# Shaping an antibody interface on SdhE

A helical lysine, flanked by an isoleucine and a glutamate, marks the site on our target, the FAD assembly factor SdhE. The binder is an antibody Fv whose heavy and light chains both reach this lysine. Every structure and outcome here is a computed prediction, with no binding measurement behind it.

Target: MTEPAETRLKRLRMRSMRRGIKEMDILLMRFSEARLATLTPAELDLYEVLLEENDQDLYQWVTGQTDPPEHLAPLIAQVRAVSTG

Starting Fv: VH: EVKLEESGGGLVQPGGSMKLSCVASGFTSKILIQNWVRQSPEKGLDWVAEIFSLVGSAVTHYAESVKGRFTISRDDSKNSVYLQMNNLRPEDTGIYYCTPWNNNYLYWGQGTLVTVSA VL: DVVMTQTPLSLPVSLGDQASISCRSSQSLLGSYSSTLLHWFLQKPGQSPKLLIYKISNRASGVPERFSGSGSGTDFTLKISRVEAEDLGVYFCSQNDGYTMTFGGGTKLEIK

Co-folded model of the target and the binder:
Amino acid sequence: MTEPAETRLKRLRMRSMRRGIKEMDILLMRFSEARLATLTPAELDLYEVLLEENDQDLYQWVTGQTDPPEHLAPLIAQVRAVSTG
Amino acid sequence: EVKLEESGGGLVQPGGSMKLSCVASGFTSKILIQNWVRQSPEKGLDWVAEIFSLVGSAVTHYAESVKGRFTISRDDSKNSVYLQMNNLRPEDTGIYYCTPWNNNYLYWGQGTLVTVSA
Amino acid sequence: DVVMTQTPLSLPVSLGDQASISCRSSQSLLGSYSSTLLHWFLQKPGQSPKLLIYKISNRASGVPERFSGSGSGTDFTLKISRVEAEDLGVYFCSQNDGYTMTFGGGTKLEIK
Repeated sequence: MTEPAETRLKRLRMRSMRRGIKEMDILLMRFSEARLATLTPAELDLYEVLLEENDQDLYQWVTGQTDPPEHLAPLIAQVRAVSTG
Repeated sequence: EVKLEESGGGLVQPGGSMKLSCVASGFTSKILIQNWVRQSPEKGLDWVAEIFSLVGSAVTHYAESVKGRFTISRDDSKNSVYLQMNNLRPEDTGIYYCTPWNNNYLYWGQGTLVTVSA
Repeated sequence: DVVMTQTPLSLPVSLGDQASISCRSSQSLLGSYSSTLLHWFLQKPGQSPKLLIYKISNRASGVPERFSGSGSGTDFTLKISRVEAEDLGVYFCSQNDGYTMTFGGGTKLEIK
């Protein structure tokens, strides 16, 4: 009865901590631990889109070296905020 | 071209203090993960400390052998990382390398020698 | 802490021989991160260590094809298919679990 939502969260947690570079493992693991269970379904849909991006782009967006795509900007700001406290 | 310059090593007596510095240049992306690794003939390569930081906050980790005595810090405006070493012991003797982690590569400077001897 | 055990400590070879160096972890590296951060470094006399193989089997830029890495879980191997004089030095493995980094004790490759 809660299987689809809990299954989705488990899958997204695994994807958050299984990145191609250590920096993104840490950033997305922290975000998922802090926020994933509280995201709305629309935010979870957007997070899945974020997780499909390559790690070099994500790295540059989170560090502010380049601007994220407009549709990802609010979520990138949340990832950044969790890491800066 | 990546360039790392460690400094601050030298001779110090047991119980003394010393601060190491490392200036980094040539990286094309911001470095989130900075390390110190030391090397001695008796113990080989021995990880000392890590600092992970984005903007304004940092998470640090230390080897058990240095916890409470060493402090890693960074100053992003100077592209620098530091290792404050207090209550030094002879077993802290070694070559200390600044070793930033970037994109699955662990980079190594040339090292700075720390000798702790009576 | 994850303990990395390298064998042998010393590996004398003739030029042209195959060399094989083992690195064993005290616990499985499969459950850490999406990529197992098991690396190999070569330290030539008087130099800093240099990256040779990253993430088990990927050669760093400029590393000849005669170097290969393999393994999973707790057992990892570095092989040199035909040892050349410039391959002499001390080889180290390392692991990083996102919190600590630990190194093997080193294997000295030398010409007998």

Binder residues carry H: or L: for the heavy or light chain and are numbered sequentially along each, without an antibody scheme. Target residues have no prefix, so the lysine is K22. The parent is the best design so far.

## Design 1: H:V55Y/L:S34H

H:V55, in CDR-H2, grazes R80 and T84, while L:S34, in CDR-L1, brushes M17, R18 and D25. Relative to the parent, the pair greatly weakens the predicted association. No reliable pose emerges. The rings may be too bulky, but neither can be blamed individually.

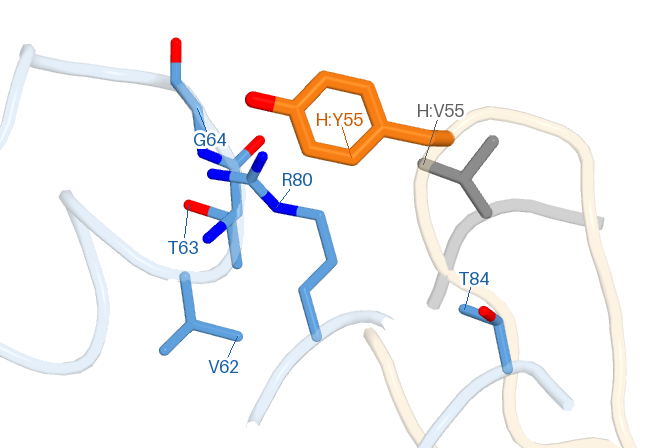
H:V55Y near T63, R80 and T84, with the old side chain gray, the new one orange and target residues blue. Dashes in these pictures mark polar contacts in a single prediction; the text goes by what most predictions agree on, which may be fewer bonds.

## Design 2: H:K30R/H:E50Y/H:F52Y

In CDR-H1, H:K30 rests on T63 and hydrogen-bonds to Y59 through its backbone. In CDR-H2, H:E50 forms a salt bridge with K22, and H:F52 lies against I26, L27 and R30. Following these mutations, the modelled complex shows severely impaired binding. Its geometry is uncertain, though losing a charge partner for K22 and adding a hydroxyl at a nonpolar patch are plausible costs.

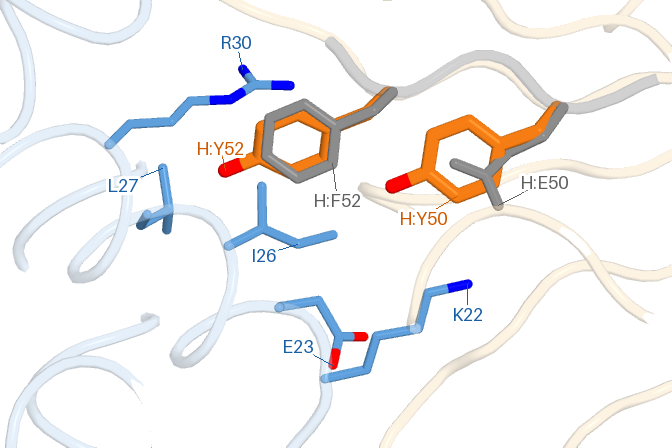
H:F52Y and H:E50Y, laid onto the parent's pose, near K22, I26, L27 and R30.

## Design 3: H:K30L/H:F52V/L:S35D

H:K30 and H:F52 start with those same contacts, and L:S35, in CDR-L1, just reaches R19. Should these mutations be adopted, the target is expected to be held far more weakly. The binder cannot be placed with confidence. Designs 2 and 3 both replace H:K30 and H:F52, so either residue could matter.

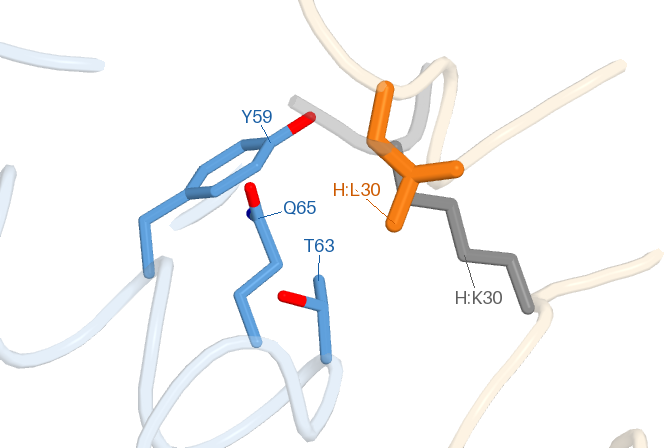
H:K30L near Y59, T63 and Q65.

## Design 4: L:L37Y

L:L37, in CDR-L1, leans on K22. Compared with the parent, L:L37Y produces tighter predicted binding and is carried forward. The tyrosine contacts I21 and K22 and hydrogen-bonds to both their backbones and to D25, while H:N104 loses contact with I21. Tyrosine probably suits this spot because it preserves nonpolar packing while adding bonds that a leucine side chain cannot make.

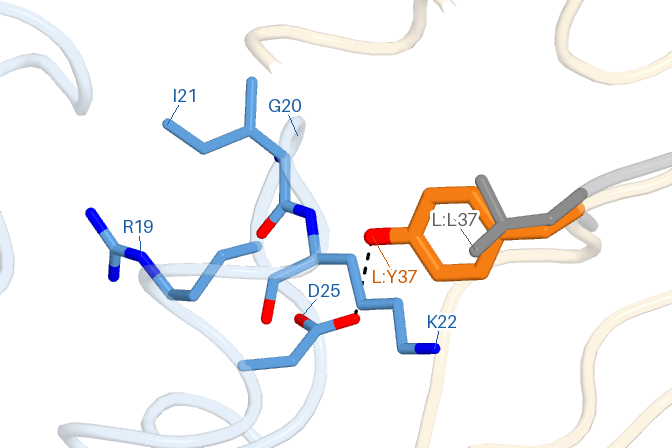
L:L37Y near I21, K22 and D25.

## Design 5: H:I33E

H:I33, in CDR-H1, nestles against K22, E23 and I26. According to the model, H:I33E decreases binding. The glutamate forms a salt bridge with K22, but H:E50 loses its own, and the isoleucine's packing disappears. The binder apparently gives up nonpolar contact merely to exchange one bridge for another.

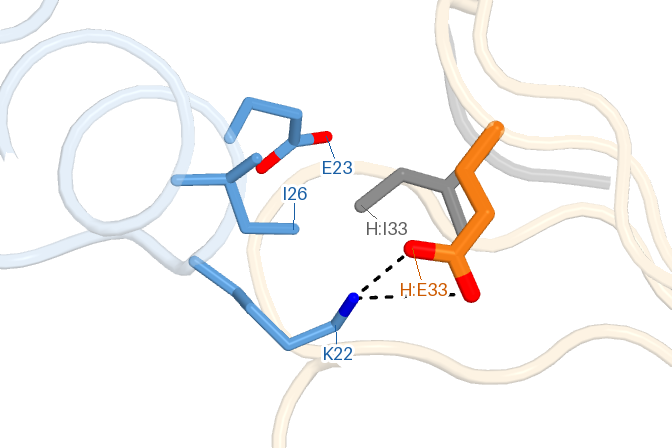
H:I33E near K22, E23 and I26.

## Design 6: H:K30N

In this parent, H:K30 makes only its backbone hydrogen bond to Y59. Predicted engagement of the target wanes with H:K30N. Asparagine keeps that bond, touches T63 and bonds to its backbone, while H:I33 slips off I26. These contacts do not clearly explain the decline.

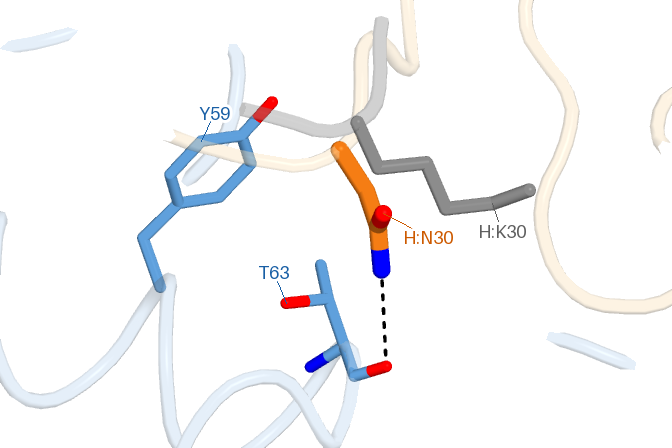
H:K30N beside Y59 and T63.

## Design 7: H:L54A/L:Y33L

H:L54, in CDR-H2, sits among T63, R80, S83 and T84. L:Y33, in CDR-L1, touches M17 and shares a backbone hydrogen bond with R18. Relative to the parent, the pair sharply weakens the computed association.

Alanine only skims V62 and S83. The new leucine touches M17 and M29, but the R18 bond is gone. Lost packing at H:54 is a likely cost that new contacts elsewhere fail to repay, although either mutation could contribute.

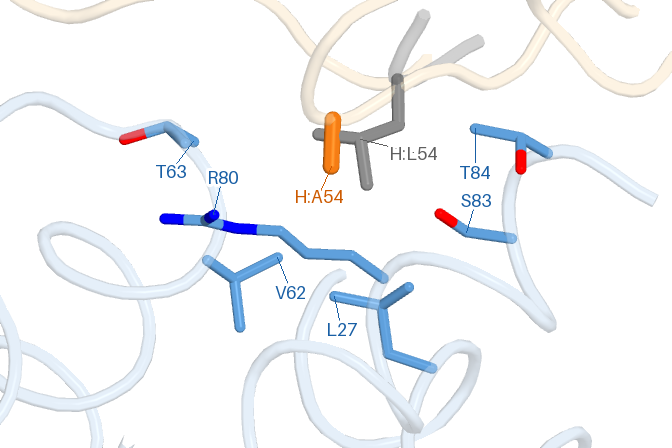
H:L54A near T63, R80, S83 and T84.

## Design 8: H:N102L

H:N102, in CDR-H3, hydrogen-bonds to Y59. Following H:N102L, the complex shows essentially unchanged predicted binding, and the parent stays. Leucine now lies against Y59. A tyrosine offers both a hydroxyl and a ring, and the two ways of meeting it seem comparable here.

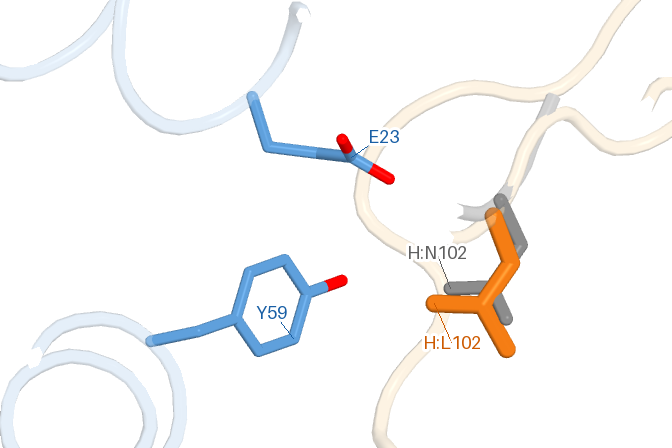
H:N102L near E23 and Y59.

## Design 9: H:W101E/H:N102L/L:G31L

In CDR-H3, H:W101 rests on K22 and H:N102 bonds to Y59. L:G31, in CDR-L1, grazes R18. With all three mutated, the target is expected to be held more tightly, and this design becomes the parent.

H:E101 lies loosely beside K22 and E23, H:L102 meets Y59, and the backbones of L:L31 and L:S34 bond to R18. Since H:N102L alone is neutral, the gain may come from added negative charge near K22, a better seated CDR-L1, or the combination.

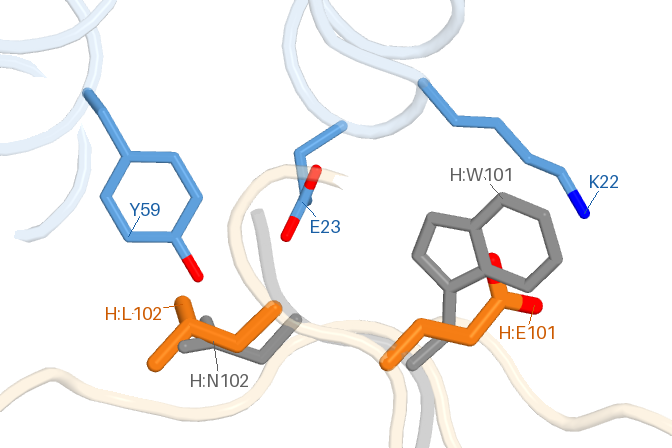
H:N102L and H:W101E near K22, E23 and Y59.

## Design 10: H:I31V

H:I31, in CDR-H1, makes only glancing contact with Y59. H:I31V produces roughly equivalent predicted binding and is not kept. Valine is just as peripheral, and although H:L32 loses contact with L27, the missing carbon appears to matter little.

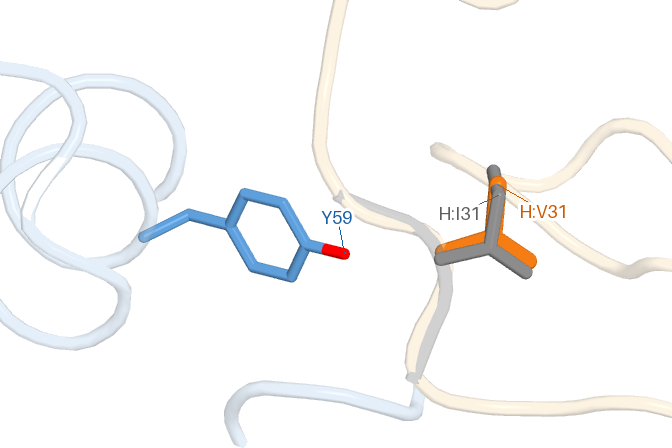
H:I31V beside Y59.

## Design 11: L:N96I/L:G98L

In CDR-L3, L:N96 touches and hydrogen-bonds to K22, which L:G98 scarcely reaches. According to the model, the pair increases binding, giving a new parent.

Isoleucine largely lets go of K22, but the L:D97 backbone now bonds to that lysine and H:E101 settles against it. L:L98 covers D25 and M29, while the R18 bonds gained in design 9 are lost. The leucine's added surface plausibly helps, though its effect is not isolated.

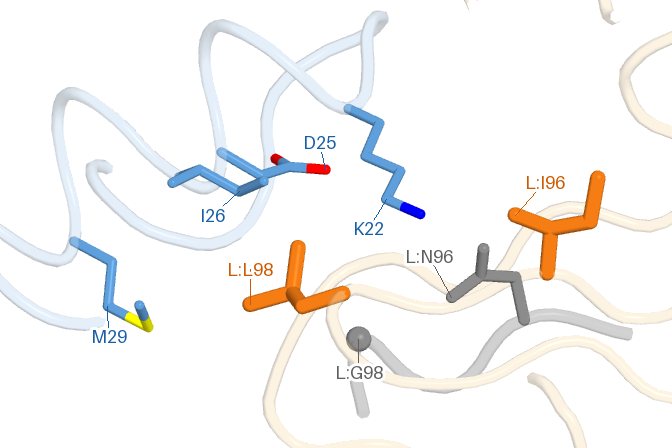
L:G98L and L:N96I near K22, D25 and M29.

## Design 12: H:S57G/L:L30F/L:S35N

H:S57, in CDR-H2, brushes T84 and G85. In CDR-L1, L:L30 grazes R18, and L:S35 bonds to the backbones of M17 and R19. Predicted engagement by this variant persists about unchanged, so the parent stays.

Glycine remains marginal, and phenylalanine finds no lasting contact. Asparagine keeps the R19 bond and trades the M17 bond for bonds and packing with R18 and D25, perhaps an even exchange.

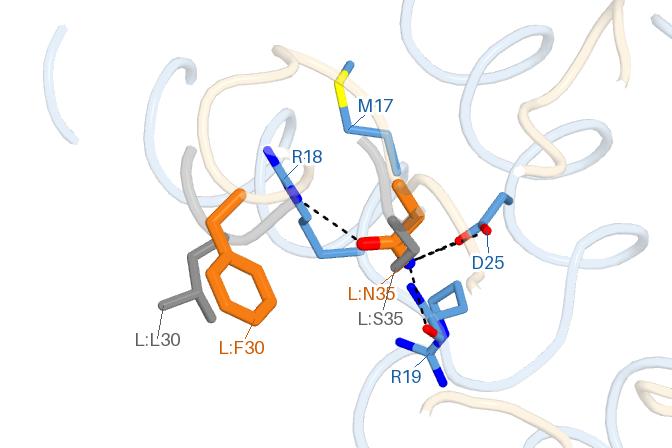
L:S35N and L:L30F near M17, R18, R19 and D25.

## Design 13: H:S29L/H:I33E

H:S29, in CDR-H1, skims Y59 and Q65, while H:I33 contacts K22, E23 and I26. Relative to the parent, the pair greatly weakens the modelled association. Leucine reaches Q60, and glutamate pairs with K22 but leaves E23 and I26. As in design 5, a charge seems a poor substitute for the isoleucine's packing, though H:S29L may add to the loss.

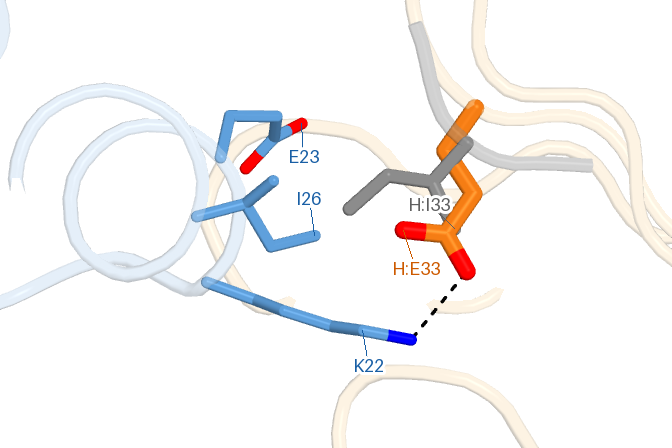
H:I33E beside K22, E23 and I26.

## Design 14: H:N104W/L:S35E

Both residues hydrogen-bond to the target's backbone, H:N104 of CDR-H3 at G20 and L:S35 at M17 and R19. Following these mutations, the complex shows much poorer predicted binding.

Tryptophan keeps the G20 bond and spreads over G20, I21 and K22, but neighbouring H:N103 loses its bond to Q56. Glutamate forfeits both of the serine's bonds. The lost polar contacts may outweigh the extra packing.

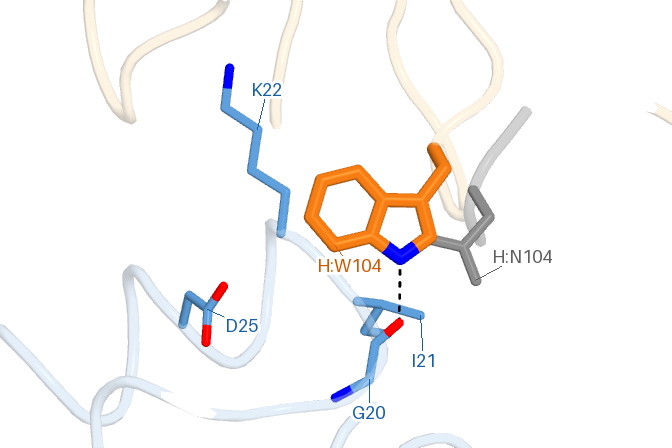
H:N104W near G20, I21 and K22.

## Design 15: H:L54K

H:L54 now lies against T63, R80 and S83. Should H:L54K be adopted, the target is expected to be held more weakly. Lysine abandons those contacts and merely brushes T84, possibly repelled by R80. Together with design 7, this suggests a need for nonpolar bulk here.

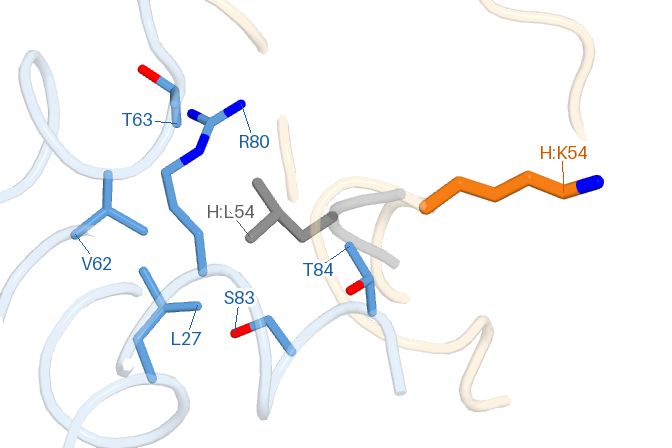
H:L54K near T63, R80, S83 and T84.

## What SdhE wants from a binder

Design 11 is the best overall, with far better predicted binding than the start. It carries H:W101E/H:N102L and L:G31L/L:L37Y/L:N96I/L:G98L.

Final Fv: VH: EVKLEESGGGLVQPGGSMKLSCVASGFTSKILIQNWVRQSPEKGLDWVAEIFSLVGSAVTHYAESVKGRFTISRDDSKNSVYLQMNNLRPEDTGIYYCTPELNNYLYWGQGTLVTVSA VL: DVVMTQTPLSLPVSLGDQASISCRSSQSLLLSYSSTYLHWFLQKPGQSPKLLIYKISNRASGVPERFSGSGSGTDFTLKISRVEAEDLGVYFCSQIDLYTMTFGGGTKLEIK

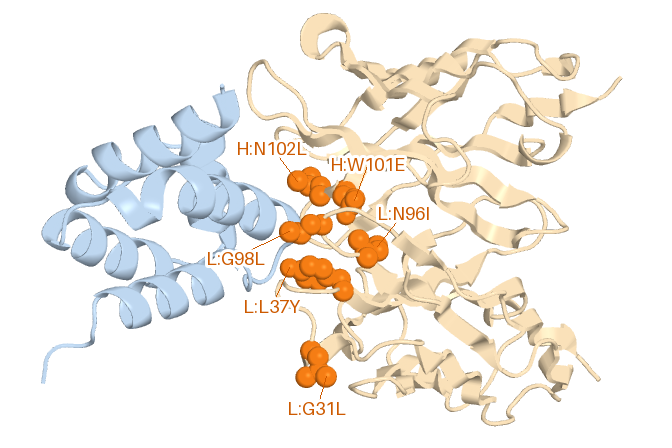
The final complex, with the target pale blue, the binder pale orange and side chains that differ from the start as orange spheres.

The predictions favor surrounding K22 with mixed chemistry. In the confidently modelled final interface, H:E50 and H:E101 form salt bridges with it, H:I33 supplies nonpolar packing, and L:Y37 adds a ring and hydrogen bonds to the target's backbone and D25. That tyrosine is the only gain traced to a single mutation.

Farther out, they favor hydrophobic side chains: H:F52 on I26 and L27, H:L32 on Y59 and T63, H:L54 between T63 and R80, and L:L98 on M29. Small, neutral polar residues at H:104 and L:35 appear to suit the target's backbone from M17 to G20, while H:102 accepts asparagine or leucine and H:31 isoleucine or valine.

The predictions disfavor glutamate at H:33, lysine at H:54 and asparagine at H:30. Shrinking H:L54, replacing H:E50 or H:F52, and placing an acid at L:35 also look risky, although that evidence comes only from combined mutations.